Side-chain changes in a minibinder for a Clan AA aspartic protease

The target is a Clan AA aspartic protease from Bacteroidales.

Target sequence: MGMTKSVKFKIVDFSEDGYHWLIECHLNGNGFYLVLDTGASRTVIDKNILGDIELEQHPNSLVLGFNSQTDSVSTATLKSFYIGNVEINNFQVAVSDLSFLSSSYYEISGVKIGGVLGCDFLMNYVTSINIKRQRINFKNIGE

Starting binder sequence: SDLIISVNKNGRLMYEDYVIEELVFFKYEGKDYLAARGQRSDGKWITFVYDLDDHKFVYMKRQ

A model of the two together, with the target as the first chain:
């Protein structure tokens, strides 16, 4: 029988940007928040949080259709990545420079926003979300 | 009462067997609410509003 894990999230009012679900994360011991975005297909992490992690370029741009031929998708495979106290191993994420967005949200909320958690995260790691208790329940290895 | 949102194999949010198509937060008369609309595979739907301060459903309608 596997052990079920859960992490807290918080619902924060970003005024004109509306409410967002924030989850505390750590990468290589550095703390930041990710926004849970159920409309995003892919998790995206701010390049400035990654430090010197090696980026992978995907030279094949046909994934994005007609406007993607010159814009390769940069990804990174995260190591020492934690969502709350739950370690996520070898999670491949898209990488973008989100410094403007991160700065804007920091001025509003006082917290460091490092990107968004998308449907790839939900599909691979999450079983359910308890709104009253503000917890995200994870799949467990020993299911 | 708890509001449990499950995640299906495609990463979509579910309430019971309804796929949530729309989920919004709003403020009304100083209180915070979550509203959702979902649809089941047979075309039936659910709409609900959950009070985030008092942790209870204040509206629910099923087709």
């Amino acid at each position: 029988m596997g052990m079920t894990k859960s992490v807290k999230f918080k619902i924060v009012d970003f005024s004109e940007d509306g409410y967002h679900w924030l989850i505390e994360c750590h990468l290589n011991g550095n703390g930041f928040y990710l926004v849970l975005d159920t409309g995003a297909s892919r998790t995206v992490i701010d390049k400035n949080i990654l430090g010197d992690i090696e980026l992978e370029q995907h030279p094949n741009s046909l994934v994005l259709g007609f406007n993607s031929q010159t814009d390769s998708v940069s990804t990174a495979t995260l190591k020492s990545f934690y969502i709350g106290n739950v370690e996520i191993n070898n999670f491949q994420v898209a990488v973008s420079d989100l410094s403007f967005l991160s700065s804007s949200y920091y001025e509003i909320s006082g917290v460091k926003i490092g990107g968004v958690l998308g449907c790839d995260f939900l599909m691979n790691y999450v079983t359910s979300i308890n709104i009253k208790r503000q917890r995200i329940n994870f799949k467990n290895i020993g299911e | 009462s708890d509001l449990i949102i499950s995640v299906n194999k495609n990463g979509r949010l579910m309430y019971e067997d309804y796929v949530i198509e729309e989920l919004v937060f709003f403020k009304y008369e100083g209180k915070d609410y979550l509203a959702a609309r979902g649809q089941r595979s047979d075309g039936k739907w659910i709409t609900f509003v959950y009070d985030l301060d008092d942790h209870k459903f204040v509206y629910m309608k099923r087709q």

All structures and all effects on binding described here come from computation, not from measurement.

The first step, L3P, gives a much poorer predicted binder than the start. Binder Leu3 lies in a loop, where it rests against target Ile131 and shares a backbone hydrogen bond with it. With proline there, the binder cannot be placed reliably on the target. Proline lacks an amide hydrogen, restricts the backbone and has less reach than leucine, any of which could disturb this contact.

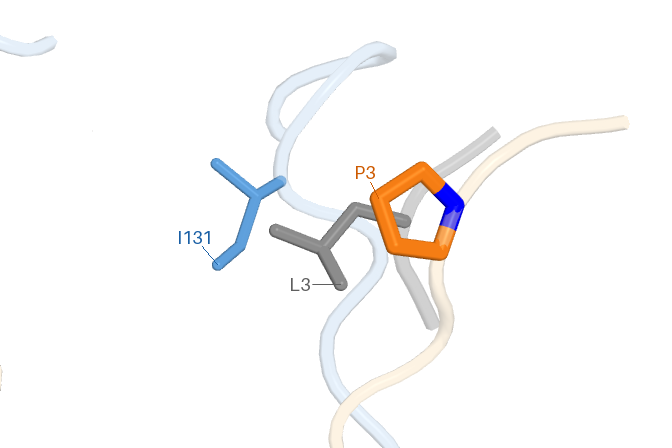
L3P beside target Ile131, with the old side chain in gray, the new one in orange and the target residue in blue. Dashes in these pictures mark polar contacts in a single prediction; the description keeps to bonds found in a majority of the models.

The change E21K is computed to be strongly favorable and is carried forward. Neither glutamate nor lysine at this position in the binder's third strand keeps up a contact with the target, but nearby binder Leu23 now settles against target Trp21. The charge reversal may act indirectly, through the seating of the strand or through longer-range electrostatics.

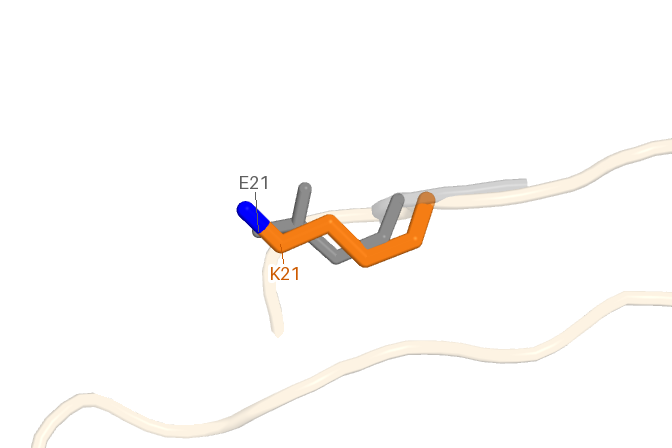
E21K, with no target residue near enough to be drawn.

Making D2Q and L23V together yields a much poorer predicted binder than the best design so far. Binder Asp2, in the N-terminal loop, forms salt bridges with target Lys132 and Arg133. Glutamine keeps the hydrogen bond to target Asn130 and lies against Lys132, but has no charge to sustain either bridge. The shorter binder Val23, meanwhile, loses the contact with target Trp21. Either loss could be responsible, or both.

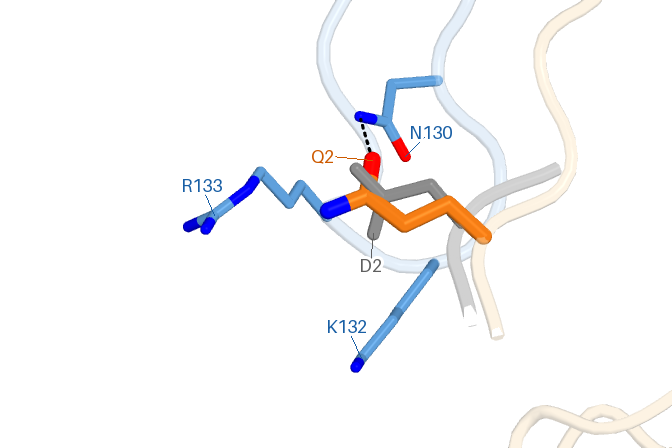
D2Q with target Asn130, Lys132 and Arg133.

L3A is computed to be strongly unfavorable, and no dependable bound arrangement emerges. Unlike proline, alanine could still make the same backbone hydrogen bond as leucine with target Ile131. The result therefore suggests that the nonpolar side chain of binder Leu3 matters in its own right, and that a methyl group covers too little of Ile131.

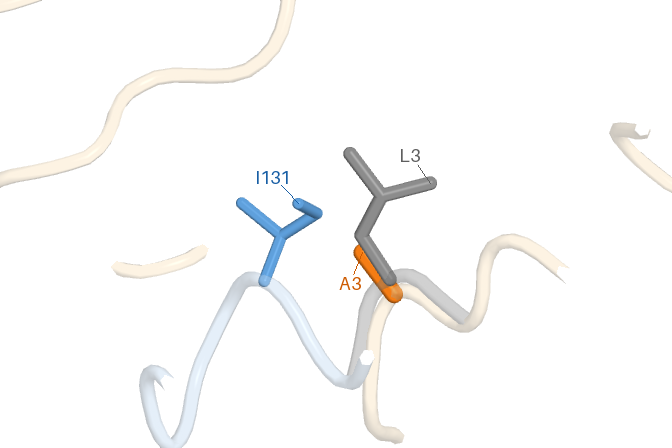
L3A with target Ile131.

The next step pairs L3V with Y50E, and the variant is a far poorer predicted binder. Binder Leu3 and Tyr50, the latter in the fifth strand, both lean on target Ile131 beforehand, and afterward the complex has no well-defined geometry. Shortening one side chain and charging the other plausibly spoils the nonpolar surroundings of Ile131, though the two effects cannot be separated.

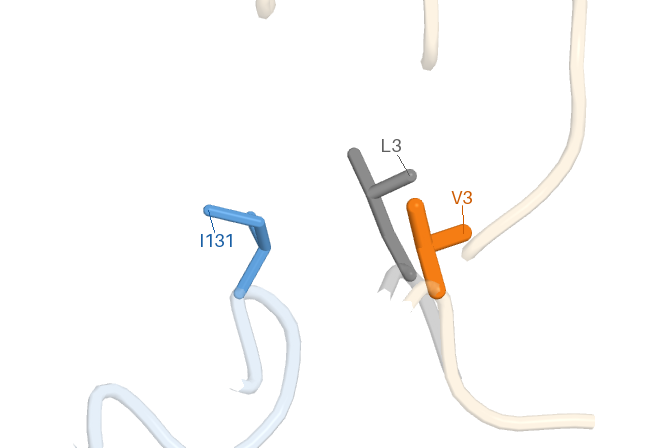
L3V with target Ile131.

With K27L, in the third strand, the design is a poorer predicted binder. Binder Lys27 only grazes target Asp13 and Tyr19, and leucine retains just the faint contact with Tyr19. A loose attraction between the lysine and Asp13 may be what is lost, although such marginal contacts make the explanation tentative.

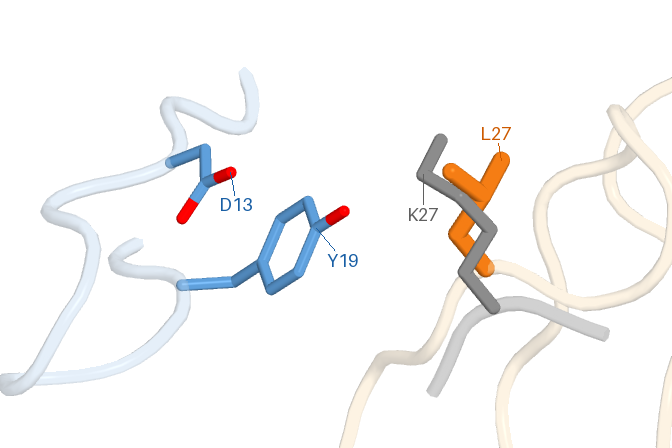
K27L with target Asp13 and Tyr19.

F25Y is computed to be unfavorable. From the third strand, binder Phe25 sits against a hydrophobic patch formed by target Ile11, Tyr19 and Trp21. Tyrosine keeps the first two partners but loses Trp21. Elsewhere, binder Asp32 gives up its hydrogen bond to Tyr19, and binder Asp2 no longer fits closely against target Asn130. The added hydroxyl seems hard to accommodate, whether because of its bulk or its polarity.

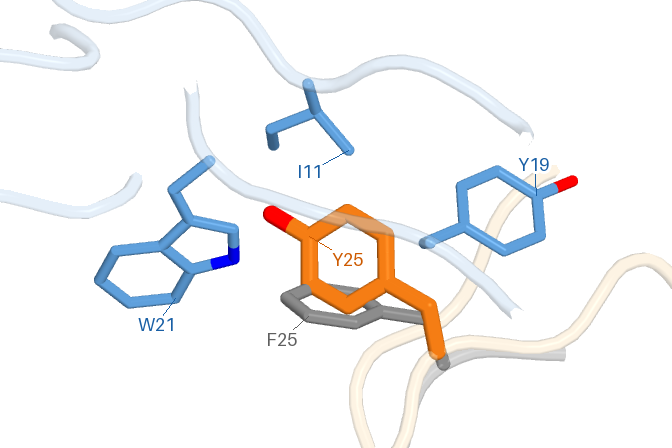
F25Y with target Ile11, Tyr19 and Trp21.

D32V, in the fourth strand, makes a better predicted binder and joins E21K in the best design so far. Binder Asp32 hydrogen-bonds to target Tyr19, whereas valine merely brushes that residue, so the contacts alone do not explain the gain. One possibility is that stripping water from a carboxylate beside a hydrophobic patch costs more than the hydrogen bond repays. Valine is also well suited to a β-strand.

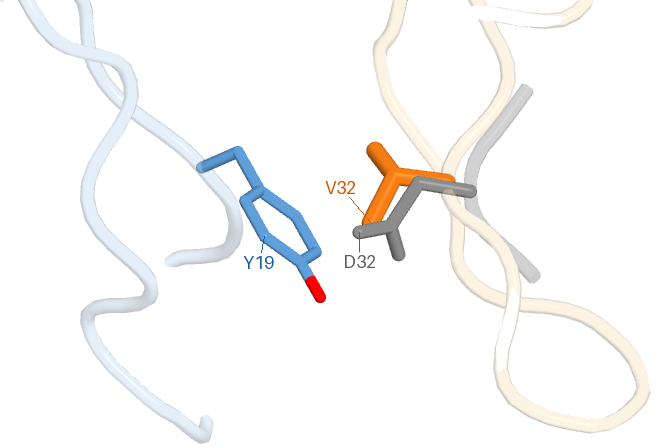
D32V with target Tyr19.

The combination of V7E and R12Y is computed to be highly unfavorable. Binder Val7, in the first strand, nestles against target Leu122, Val126 and Thr127 and pairs with the Thr127 backbone. Binder Arg12, in the second strand, donates a hydrogen bond to the backbone of target Thr38 and lies against target Cys119. The variant has no trustworthy placement on the target. Glutamate would bring a charge into a largely nonpolar site, and tyrosine may not reproduce the arginine's hydrogen bond, but their shares of the loss are unknown.

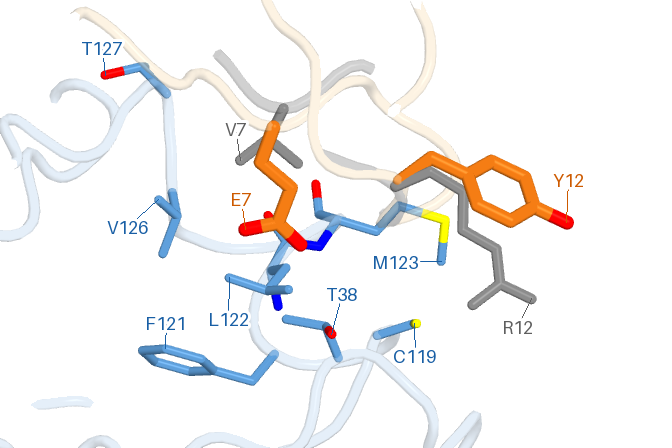
V7E and R12Y laid onto the earlier design's pose, with target residues including Thr38, Cys119, Leu122, Val126 and Thr127.

A step with V7L alone produces a much poorer predicted binder. Leucine preserves the backbone hydrogen bond with target Thr127 and still meets target Leu122 and Val126, but it no longer fits snugly against Thr127. So large a penalty for a conservative change suggests that hydrophobicity is not enough here, and that the site prefers the compact, β-branched shape of valine.

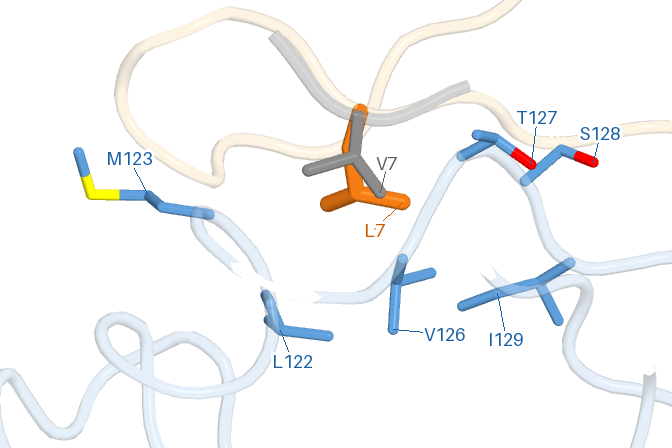
V7L with target Leu122, Met123, Val126, Thr127, Ser128 and Ile129.

S1E leaves predicted binding about the same and is not kept. Whether serine or glutamate, the binder's first residue has only a glancing contact with target Lys132. No salt bridge appears, perhaps because the end of the chain is too mobile and exposed to hold one.

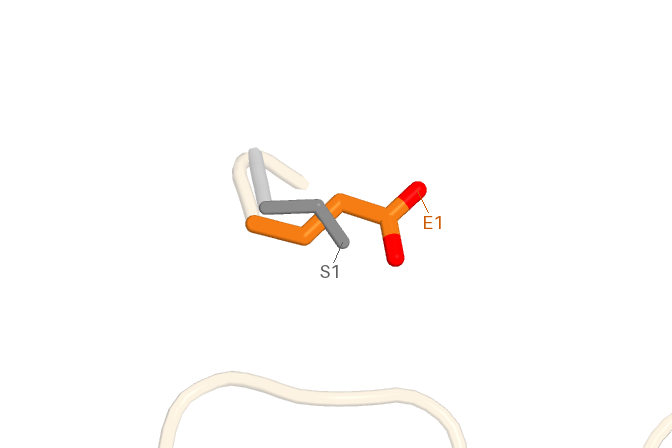
S1E, with no target residue close enough to be shown.

L3M is computed to be roughly neutral, so leucine stays. Methionine maintains both the backbone hydrogen bond and the nonpolar contact with target Ile131. Next to it, binder Asp2 loses its salt bridge to target Lys132 but comes to rest against target Arg133. Set beside the proline and alanine results, this implies that position 3 needs a hydrophobic side chain of sufficient length, with some freedom in its shape.

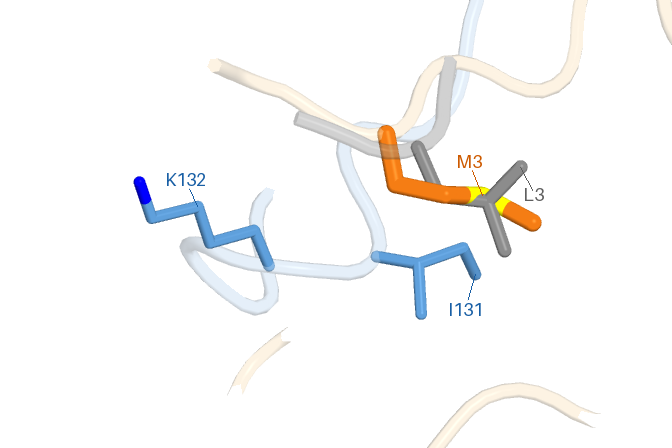
L3M with target Ile131 and Lys132.

The D2H variant is a far poorer predicted binder. Binder Asp2 offers a hydrogen bond to target Asn130 and salt bridges to target Lys132 and Arg133, while with histidine the binding mode becomes uncertain. A bulkier, mostly uncharged ring is probably a poor match for these two basic residues.

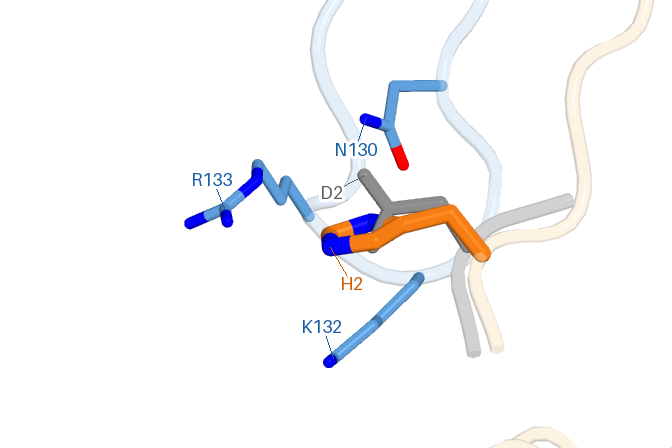
D2H laid onto the earlier design's pose, with target Asn130, Lys132 and Arg133.

L13G, in the second strand, is computed to be strongly unfavorable. Binder Leu13 presses against target Thr38, and with glycine in its place no reliable model of the complex is obtained. Removing the side chain presumably forfeits that contact, and the flexibility of glycine may also loosen the strand.

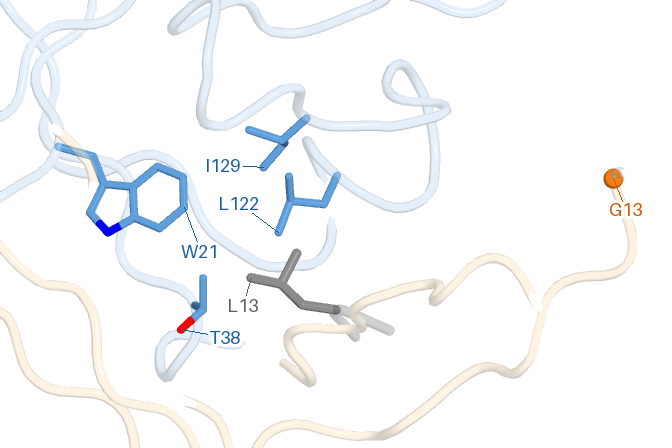
L13G laid onto the earlier design's pose, with target Trp21, Thr38, Leu122 and Ile129.

Back in the N-terminal loop, D2E makes little difference to predicted binding and is not carried forward. Glutamate retains the hydrogen bond to target Asn130 and the salt bridge to target Arg133, and it lies alongside target Lys132 without forming an ion pair. Of the replacements tried here, only this one keeps the negative charge, which suggests that charge counts for more than exact length.

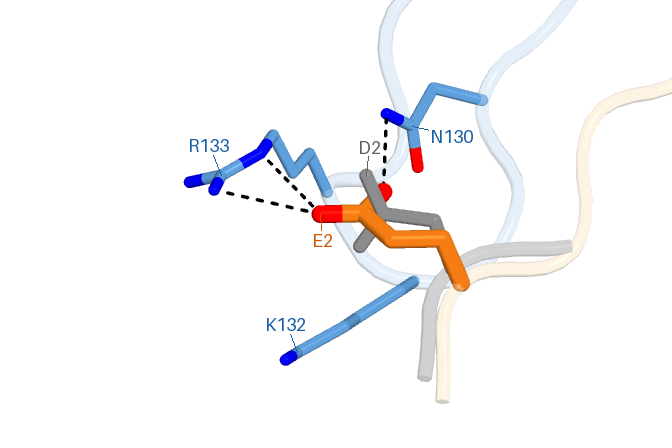
D2E with target Asn130, Lys132 and Arg133.

Together, I5L and F25V are computed to be favorable, and both enter the best design so far. In the first strand, binder Leu5 keeps the isoleucine's backbone hydrogen bond with target Ile129 and its contact with target Ile131. Binder Val25, though smaller than phenylalanine, still reaches target Ile11, Tyr19 and Trp21. The differences lie elsewhere: binder Leu13 gains a contact with Ile129, and binder Leu34 gains one with Trp21. In exchange, binder Asp2 loses its hydrogen bond to target Asn130 and its salt bridge to target Arg133, and binder Ile4 parts from Asn130. The binder appears to reseat itself, trading polar contacts for hydrophobic ones, but neither change can be credited alone.

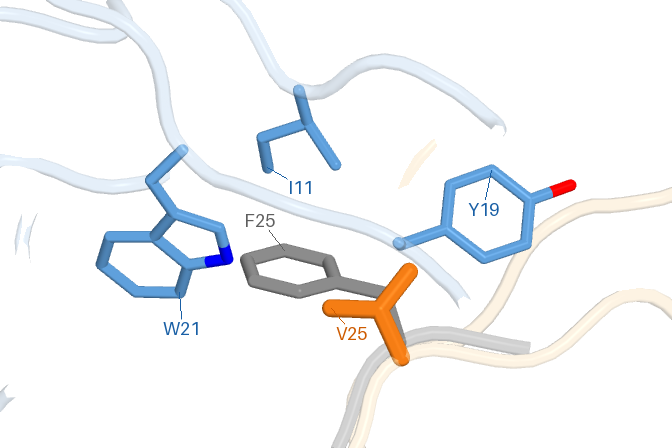
F25V with target Ile11, Tyr19 and Trp21.

Introducing L34A with L52Q results in a much poorer predicted binder. Binder Leu34, in the fourth strand, spans target Trp21 and Ile131, and alanine holds on to neither. At binder loop position 52, leucine only skims target Ile11 and Ile131, while glutamine sits more firmly against Ile131. Binder Val25 also loses Ile11, and binder Val32 loses its close contact with target Tyr19. Binder Asp2 regains contacts with target Asn130, Lys132 and Arg133, yet this does not compensate. A gap left by Leu34 is a plausible cause, although the new polar residue at position 52 may contribute.

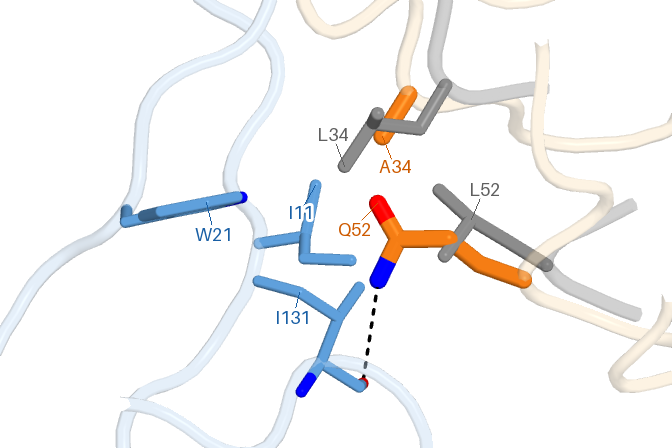
L34A and L52Q with target Ile11, Trp21 and Ile131.

The best design overall carries I5L, E21K, F25V and D32V. It is a far better predicted binder than the start, and its interface is modelled with confidence.

Final binder sequence: SDLILSVNKNGRLMYEDYVIKELVVFKYEGKVYLAARGQRSDGKWITFVYDLDDHKFVYMKRQ

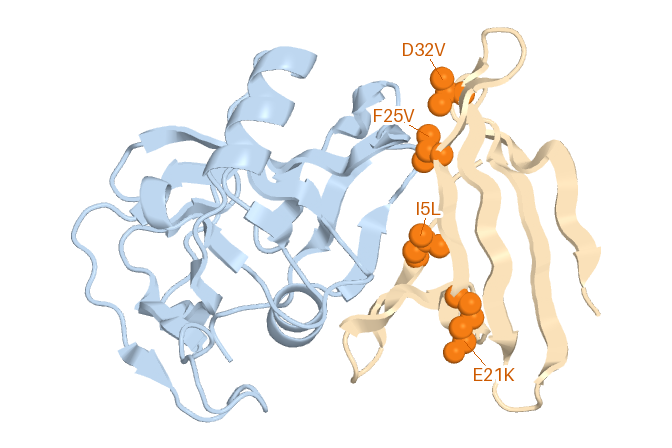
The whole final complex, with the target in pale blue, the binder in pale orange and the side chains that differ from the start as orange spheres.

The predictions favor a binder that pairs its backbone at positions 3, 5 and 7 with target Ile131, Ile129 and Thr127 and supports that pairing with well-fitted nonpolar side chains: leucine or methionine at 3, leucine or isoleucine at 5, and valine at 7. Binder Leu13 covers target Thr38 and Ile129. Binder Leu23, Val25 and Val32 cover the patch of target Ile11, Tyr19 and Trp21, and binder Leu34 links that patch to Ile131, which binder Tyr50 also meets. Among the binder's charged residues, lysine is favored over glutamate at 21 and over leucine at 27. An acid is the safest choice at 2, even though its salt bridges are absent from the final model.

The predictions argue against proline or alanine at binder position 3, leucine at 7, glycine at 13, tyrosine at 25 and histidine at 2. Less directly, the paired changes caution against acids at 7 and 50 and against shortening Leu23 or Leu34. Overall, they favor a close hydrophobic fit around target Trp21 and Ile131, even at the price of some polar contacts.